# A nanobody against a Lachnospiraceae AAA+ ATPase

The surface this nanobody covers is built mostly from loops, with hydrophobic side chains lying among charged ones. It belongs to an AAA+ ATPase domain-containing protein from Lachnospiraceae.

Target sequence: MFSEPVVMDELHSIHTSFVLNFYFQNNITFLMGDSGIGKSFIYSILQETSVEDERIICINYLDVHKNIFYIIQNAKKKLVIIDNADSLLTDEMRKWIAFDRDNQYLIIGRNPSNLMLTKENLFELIRKEESGIISFSIKNIFD

Starting nanobody: DVQLVESGGGLVQPGGSLRLSCAASESISNFAYVAWYRQGPGEQRELVAVITSFGFQEYADSVKGRFTISRDNAKNMVYLLMSNLRPEDTAVYYCNRHSDGPWGQGTQVTVSS

A model of the two together, with the target as the first chain:
């Protein structure tokens, strides 16, 4: 499994009282998520960030009618953020992503199977609130 | 909040086996994962095994090949089958769906002759 991110080591975004501080350790980051408001909210902030950062491509359930596989196959040097991965990623797409050395992935879902992941790829969202500022970070589940 | 209650700990000889149980107050199929953690004397709490709602499993290196995590959705139970136990496995074991708490009482496992 590849360990070094190919696009960015860090992602920082500030939106009013919300702060994202993500530190990527591997080329594939699987963000383990319960059904819940935190991960969808994070996706929406990242989608807004992608408007200003061309290195970022965001894909979620609203894109289900697009050729998502074609988009991934033709991406170069992109951080590909995939929400709703359980419903959107076929086994074929998962195999492609597992061997893709050109792009970096942040995958949000419940099922990390068929991505050739190990414990080093499994992360959870950490939310902290101080003085009206909500910060989000990711932490390896095994740390 | 969801409550997770640990049980099944005890005193066991080196090389022995135990099965820990984690009973949930709501359906475990709604969780992204359930994990077993342990905290030995004077040590930090560490994750030892995780199981996802889709059956994906991973283990800490120190227990891989000896411990097996499993789930029974019908009974709302998660289990940790511990085999070939060693003195260093002595700890209070906790199950949780979050790495930062809240924590239950845990269940003590003591491996000693």
């Amino acid at each position: 499994m590849f360990s070094e991110p190919v696009v960015m080591d860090e992602l920082h975004s500030i939106h009013t009282s919300f702060v994202l501080n993500f530190y990527f350790q591997n080329n594939i980051t699987f963000l383990m998520g319960d059904s819940g408001i935190g991960k969808s909210f994070i996706y929406s902030i990242l989608q807004e960030t992608s408007v200003e950062d061309e290195r970022i491509i965001c894909i979620n359930y609203l894109d289900v009618h697009k050729n998502i596989f074609y988009i991934i196959q033709n991406a170069k040097k992109k951080l590909v953020i995939i929400d709703n991965a359980d419903s959107l990623l076929t086994d074929e797409m998962r195999k492609w992503i597992a061997f893709d050395r050109d792009n970096q992935y942040l995958i949000i879902g419940r099922n990390p199977s068929n991505l050739m992941l190990t414990k080093e790829n499994l992360f959870e969202l950490i939310r902290k609130e101080e003085s009206g500022i909500i910060s989000f970070s990711i932490k390896n589940i095994f740390d | 909040d969801v409550q997770l209650v640990e049980s099944g700990g005890g005193l066991v000889q080196p090389g022995g086996s135990l099965r820990l149980s984690c009973a949930a107050s709501e359906s475990i199929s709604n969780f992204a994962y359930v994990a077993w953690y342990r905290q030995g004397p004077g040590e930090q709490r560490e994750l030892v095994a995780v199981i996802t709602s889709f059956g994906f499993q991973e283990y800490a290196d120190s227990v891989k090949g000896r411990f097996t995590i499993s789930r029974d959705n019908a009974k709302n139970m998660v289990y940790l089958l511990m085999s070939n136990l060693r003195p260093e496995d002595t700890a209070v074991y906790y199950c949780n769906r979050h790495s930062d708490g809240p924590w239950g009482q845990g269940t003590q496992v003591t491996v000693s002759s």

Numbering is sequential along each chain, with no antibody scheme applied. At the start, the binder's CDR1 lies against target Met32, Gly33 and Asp34, CDR2 covers target Arg110 to Pro112, and CDR3 reaches target Asp34 and Glu124. The framework meets target Lys119, Ile141 and Phe142.

Structures and outcomes alike are computed, so every ranking is a prediction rather than a measurement. Each variant is compared with its parent, the best design up to that point.

## 1. Y33G

Y33G ranks far worse. In the parent, Tyr33 of CDR1 rests against target Met32 and Ile141 and hydrogen-bonds to Glu124. Glycine offers no side chain and may also loosen the loop, but the variant cannot be placed reliably on the target, so its contacts are unknown.

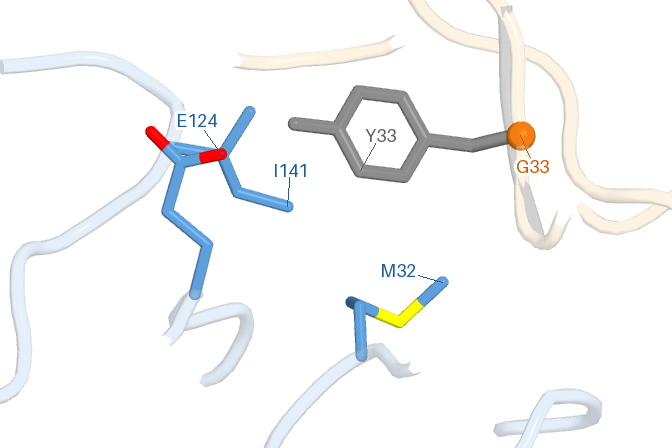
Y33G laid onto the parent's pose, with the old side chain in gray, the new residue in orange and target Met32, Glu124 and Ile141 in blue. Dashes in these pictures mark polar contacts in a single prediction; the text counts only contacts that most of the models share.

## 2. T52M

With T52M the ranking is essentially unchanged, and the parent stays. Thr52 in CDR2 touches target Met32 and Pro112, whereas the longer methionine reaches Met32, Leu122 and Phe142. Binder Ser99 gains a hydrogen bond to target Lys139, but binder Phe54 and Phe56 come away from target Arg110 and Pro112, respectively. The gains and losses plausibly cancel.

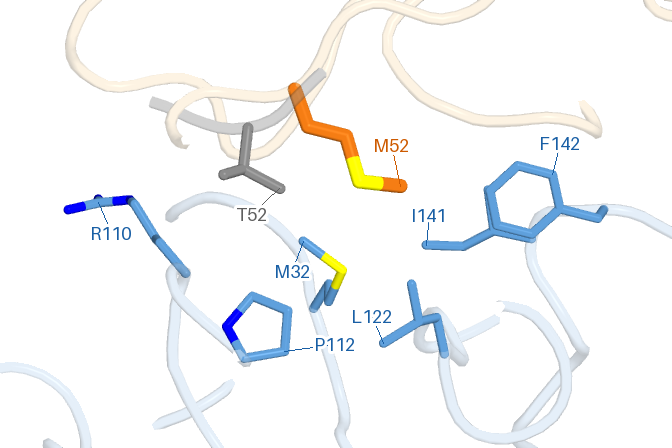
T52M among target Met32, Pro112, Leu122 and Phe142.

## 3. S53E

S53E ranks far better and becomes the parent. The CDR2 serine's hydrogen bond to target Arg110 gives way to a salt bridge, and pairing a carboxylate with the positive guanidinium is the likely source of the gain. The backbone hydrogen bond to Arg110 also shifts from binder Ser29 to Asn30, while binder Ala60 settles against target Phe142 and binder His98 against target Glu124.

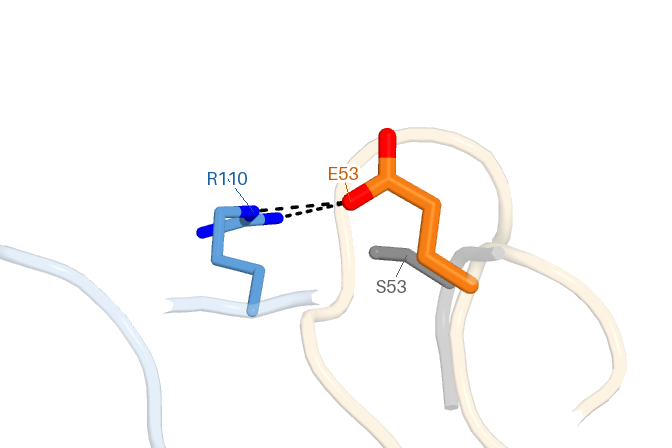
S53E beside target Arg110.

## 4. Y33Q and V50Y

Together, Y33Q and V50Y rank far worse. Binder Tyr33 lies against target Met32 and Gly33 in this parent and bonds to Glu124, while glutamine only grazes Met32, Gly33 and Asp34. In CDR2, Tyr50 keeps valine's contacts with target Ile141 and Phe142 and adds Met32, but binder Thr52 and Glu58 lose packing. Either the lost CDR1 contacts or the added bulk in CDR2 could be responsible.

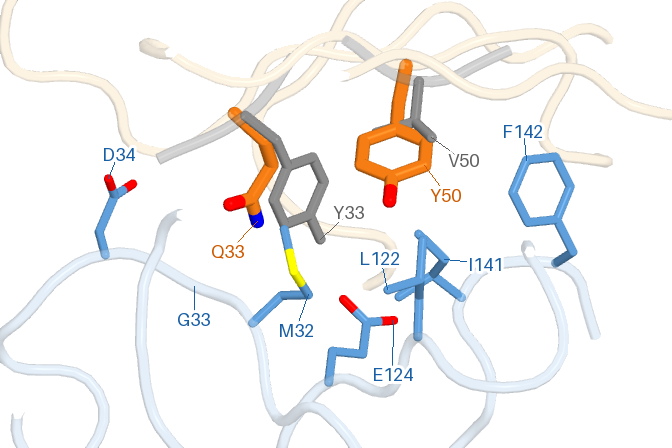
V50Y and Y33Q with target Met32, Gly33, Asp34, Glu124, Ile141 and Phe142.

## 5. E58A

E58A ranks better and is carried forward. Glu58 in CDR2 lies against target Thr118, Lys119, Leu122 and Phe142, and alanine retains only Lys119 and Phe142. The glutamate makes no salt bridge despite the nearby lysine, so removing it may spare the cost of partly burying a charge beside hydrophobic side chains.

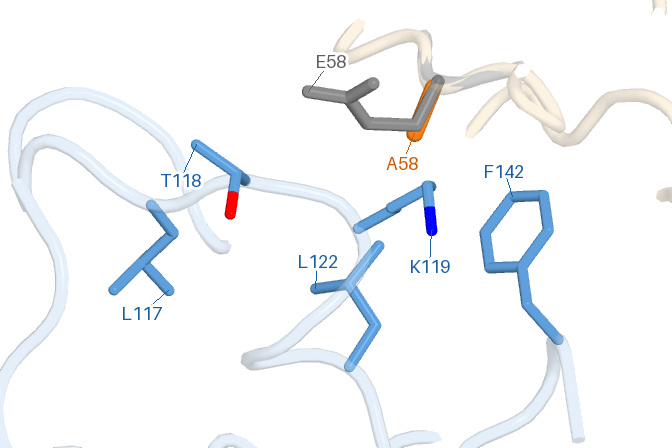
E58A with target Leu117, Thr118, Lys119, Leu122 and Phe142.

## 6. E53A and F54D

The combination of E53A and F54D ranks about level with the parent and is not kept. Binder Ala53 gives up the salt bridge to target Arg110, although the backbone of binder Phe31 now bonds to that arginine. Next door, Asp54 preserves phenylalanine's packing against target Asn111 and adds hydrogen bonds to Asn111 and Ser113. These polar contacts may offset the missing charge pair.

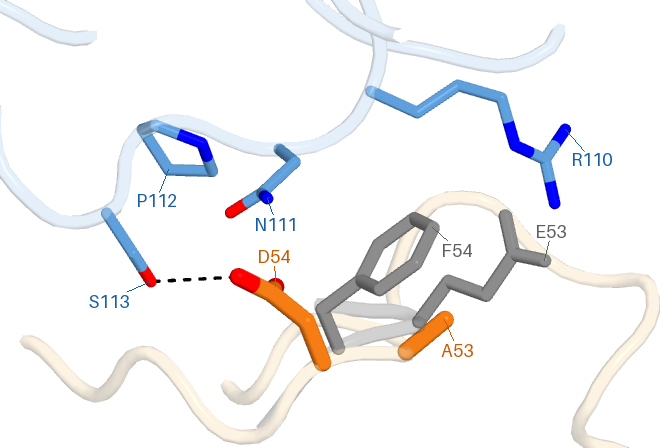
F54D and E53A along target Arg110, Asn111, Pro112 and Ser113.

## 7. Y59R and R97F

Pairing Y59R with R97F gives a variant that ranks far worse. Position 59 in CDR2 only brushes target Lys119 and Phe142 with either side chain. In CDR3, Arg97 forms a salt bridge with target Asp34, whereas phenylalanine finds no lasting partner. Binder Asp61 also ends up near the like charge of target Glu120. The broken bridge is an obvious suspect, but its effect cannot be separated from that of Y59R.

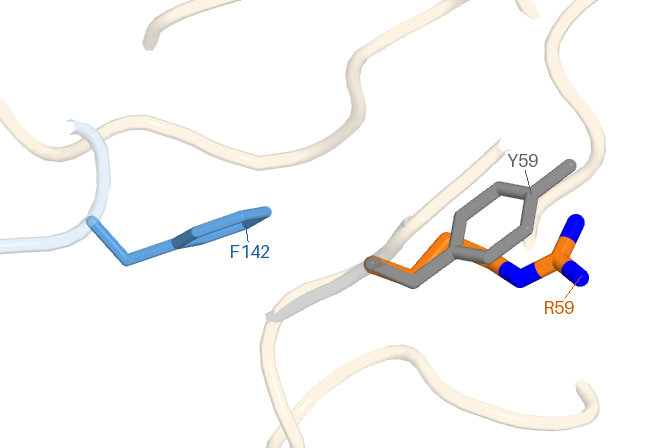
Y59R near target Phe142.

## 8. N30H and Y59L

The variant carrying N30H and Y59L ranks far worse. His30 in CDR1 keeps asparagine's backbone hydrogen bond to target Arg110, and binder Leu59 is as marginal to target Lys119 and Phe142 as the tyrosine. The contacts do not explain the drop.

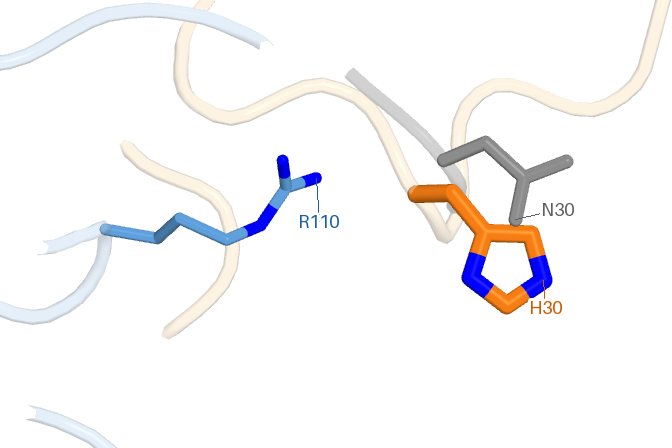
N30H beside target Arg110.

## 9. A32P

A32P ranks far worse than the parent. Proline in CDR1 still fits against target Gly33, Asp34 and Arg110, but alanine's backbone hydrogen bond to Asp34 is gone. Proline has no amide hydrogen to donate and restricts the backbone, which probably accounts for the loss. Binder Ser99 also loses its backbone bond to target Glu124, and binder Asp61 approaches target Glu120.

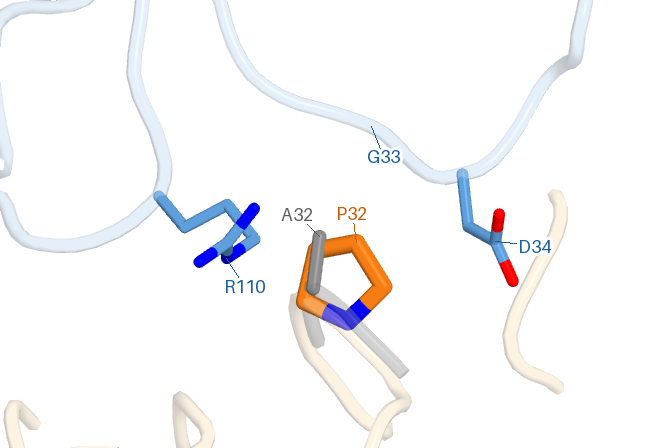
A32P with target Gly33, Asp34 and Arg110.

## 10. Y33K

On its own, Y33K ranks far worse. The binder's lysine still touches target Met32, as binder Thr52 now does, but tyrosine's packing against target Gly33 and its hydrogen bond to Glu124 disappear. No salt bridge to Glu124 forms, so the substitution seems to leave an unpaired charge in the interface.

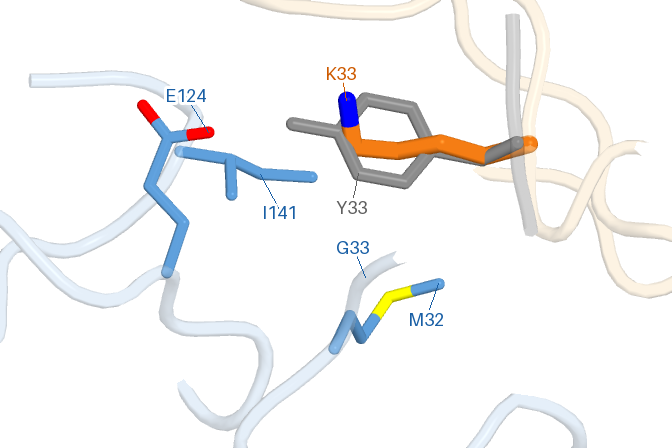
Y33K among target Met32, Gly33, Glu124 and Ile141.

## 11. Y33Q and F54D

Y33Q with F54D ranks better, and both substitutions pass into the parent. Binder Gln33 trades tyrosine's contacts for a hydrogen bond to the backbone of target Gly33. Binder Asp54 stays against target Asn111, adding a backbone hydrogen bond there and a hydrogen bond to Ser113. Elsewhere, binder His98 meets target Asp34, Val50 leaves target Ile141 and Phe142, Ser99 loses its backbone bond to target Glu124, and Asp61 nears target Glu120.

Aspartate looks well suited to this polar stretch of the target, but neither substitution can take the credit alone. Context appears to matter, since Y33Q ranks far worse alongside V50Y, and F54D is neutral alongside E53A.

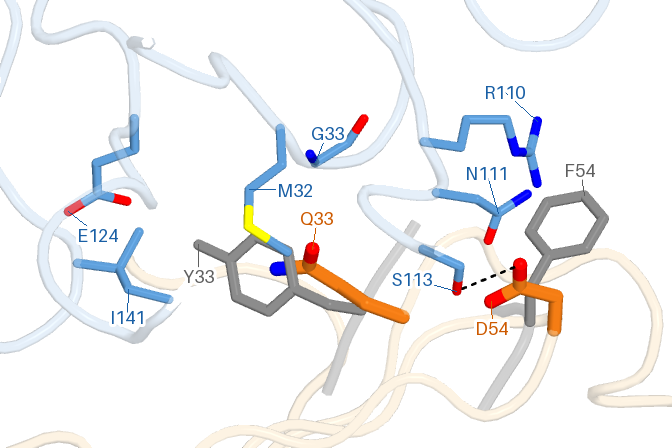
Y33Q and F54D with target Met32, Gly33, Asn111, Ser113 and Glu124.

## 12. F56L and Y59D

F56L and Y59D together rank far worse. Phe56 in CDR2 spans target Pro112 and Leu122, while the smaller leucine reaches only Pro112. Binder Asp59 turns a glancing contact into a salt bridge and backbone hydrogen bond with target Lys119, but binder Asp61 stops packing against that lysine and His98 leaves target Asp34. The new bridge apparently cannot make up for removing one or both aromatic rings.

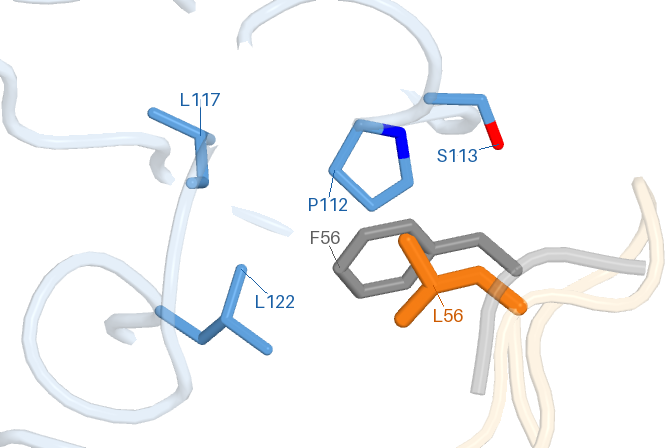
F56L with target Pro112, Ser113, Leu117 and Leu122.

## 13. E53M

E53M ranks worse. Methionine is roughly as long as glutamate but uncharged, and the salt bridge to target Arg110 dwindles to a faint touch. Backbone bonds from binder Asn30 to target Arg110 and from binder Asp54 to target Asn111 go too, as does the His98 contact with target Asp34. This suggests that the position needs charge more than reach.

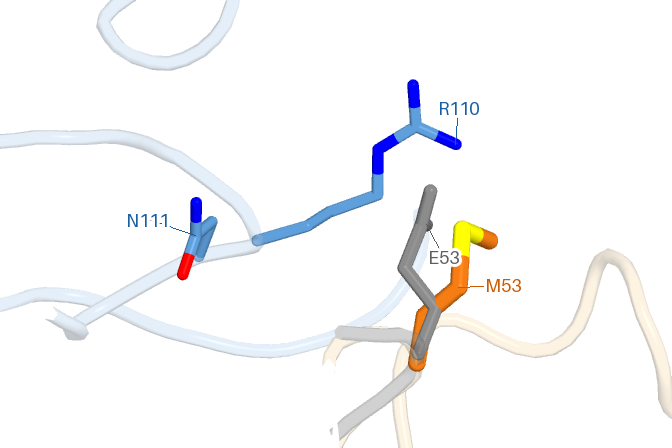
E53M beside target Arg110 and Asn111.

## 14. F31Q

With F31Q, the design ranks worse. Phe31 in CDR1 only skims target Asp34 and Arg110, and glutamine skims Asp34 alone. However, neighbouring binder Asn30 loses its backbone hydrogen bond to Arg110, so the ring may help hold CDR1 in shape.

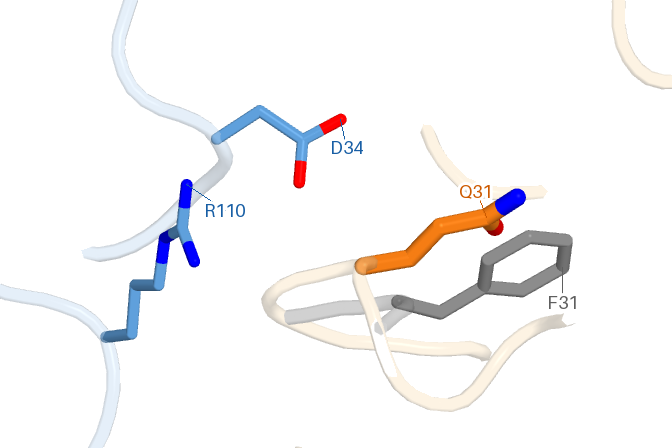
F31Q near target Asp34 and Arg110.

## 15. T52I and E53T

Combining T52I and E53T leaves the variant ranking far worse. Binder Ile52 keeps threonine's contact with target Pro112 and adds Met32, but Thr53 hardly reaches target Arg110. Binder Asp54 loses its backbone bond to target Asn111, and Asp61 its packing against target Lys119. The missing Arg110 salt bridge probably contributes, though the isoleucine may carry its own cost.

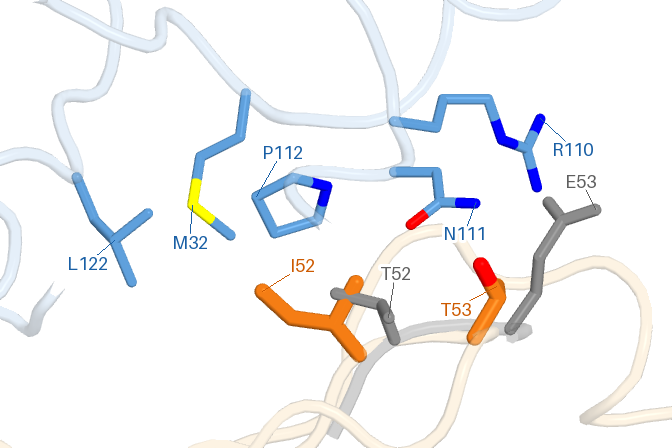
T52I and E53T with target Met32, Arg110, Asn111, Pro112 and Leu122.

## The final design and what the target favors

The best design is variant 11, which carries Y33Q, S53E, F54D and E58A. It ranks far better than the starting nanobody, and its interface is predicted with confidence.

Final nanobody: DVQLVESGGGLVQPGGSLRLSCAASESISNFAQVAWYRQGPGEQRELVAVITEDGFQAYADSVKGRFTISRDNAKNMVYLLMSNLRPEDTAVYYCNRHSDGPWGQGTQVTVSS

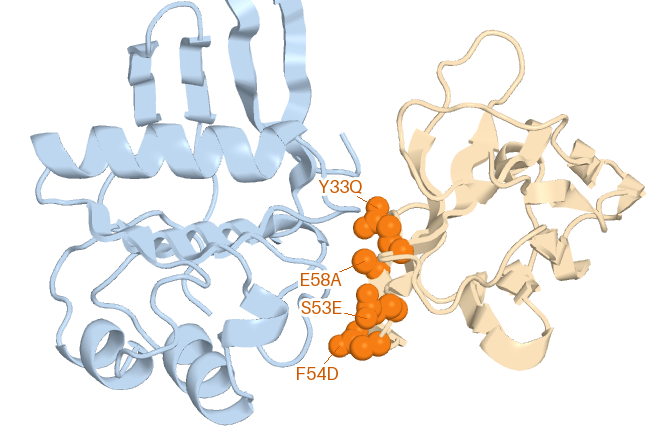
The whole final complex, with the target in pale blue, the binder in pale orange and the side chains that differ from the start as orange spheres.

The predictions favor a CDR2 that matches the target's chemistry residue by residue. The clearest preference is glutamate at binder position 53, facing target Arg110. Alanine is preferred to glutamate at 58, where it joins binder Leu47 and Ala60 around target Phe142. With less direct support, the rankings favor aspartate at 54 for target Asn111 and Ser113, and a ring at 56 across target Pro112 and Leu122.

In CDR1, they favor alanine at 32, with its backbone free to bond to target Asp34, and a neutral hydrogen-bonding side chain at 33, either tyrosine or, alongside Asp54, glutamine. The best model also keeps binder Arg97 paired with target Asp34, Asp61 with target Lys119, and Ser99 with target Glu124.

The predictions disfavor glycine or lysine at binder position 33, proline at 32, and giving up the charge at 53 without compensation. Residues that scarcely meet the target deserve caution too: F31Q ranks worse, and every variant replacing binder Tyr59 ranks far worse, although always in company with a second substitution.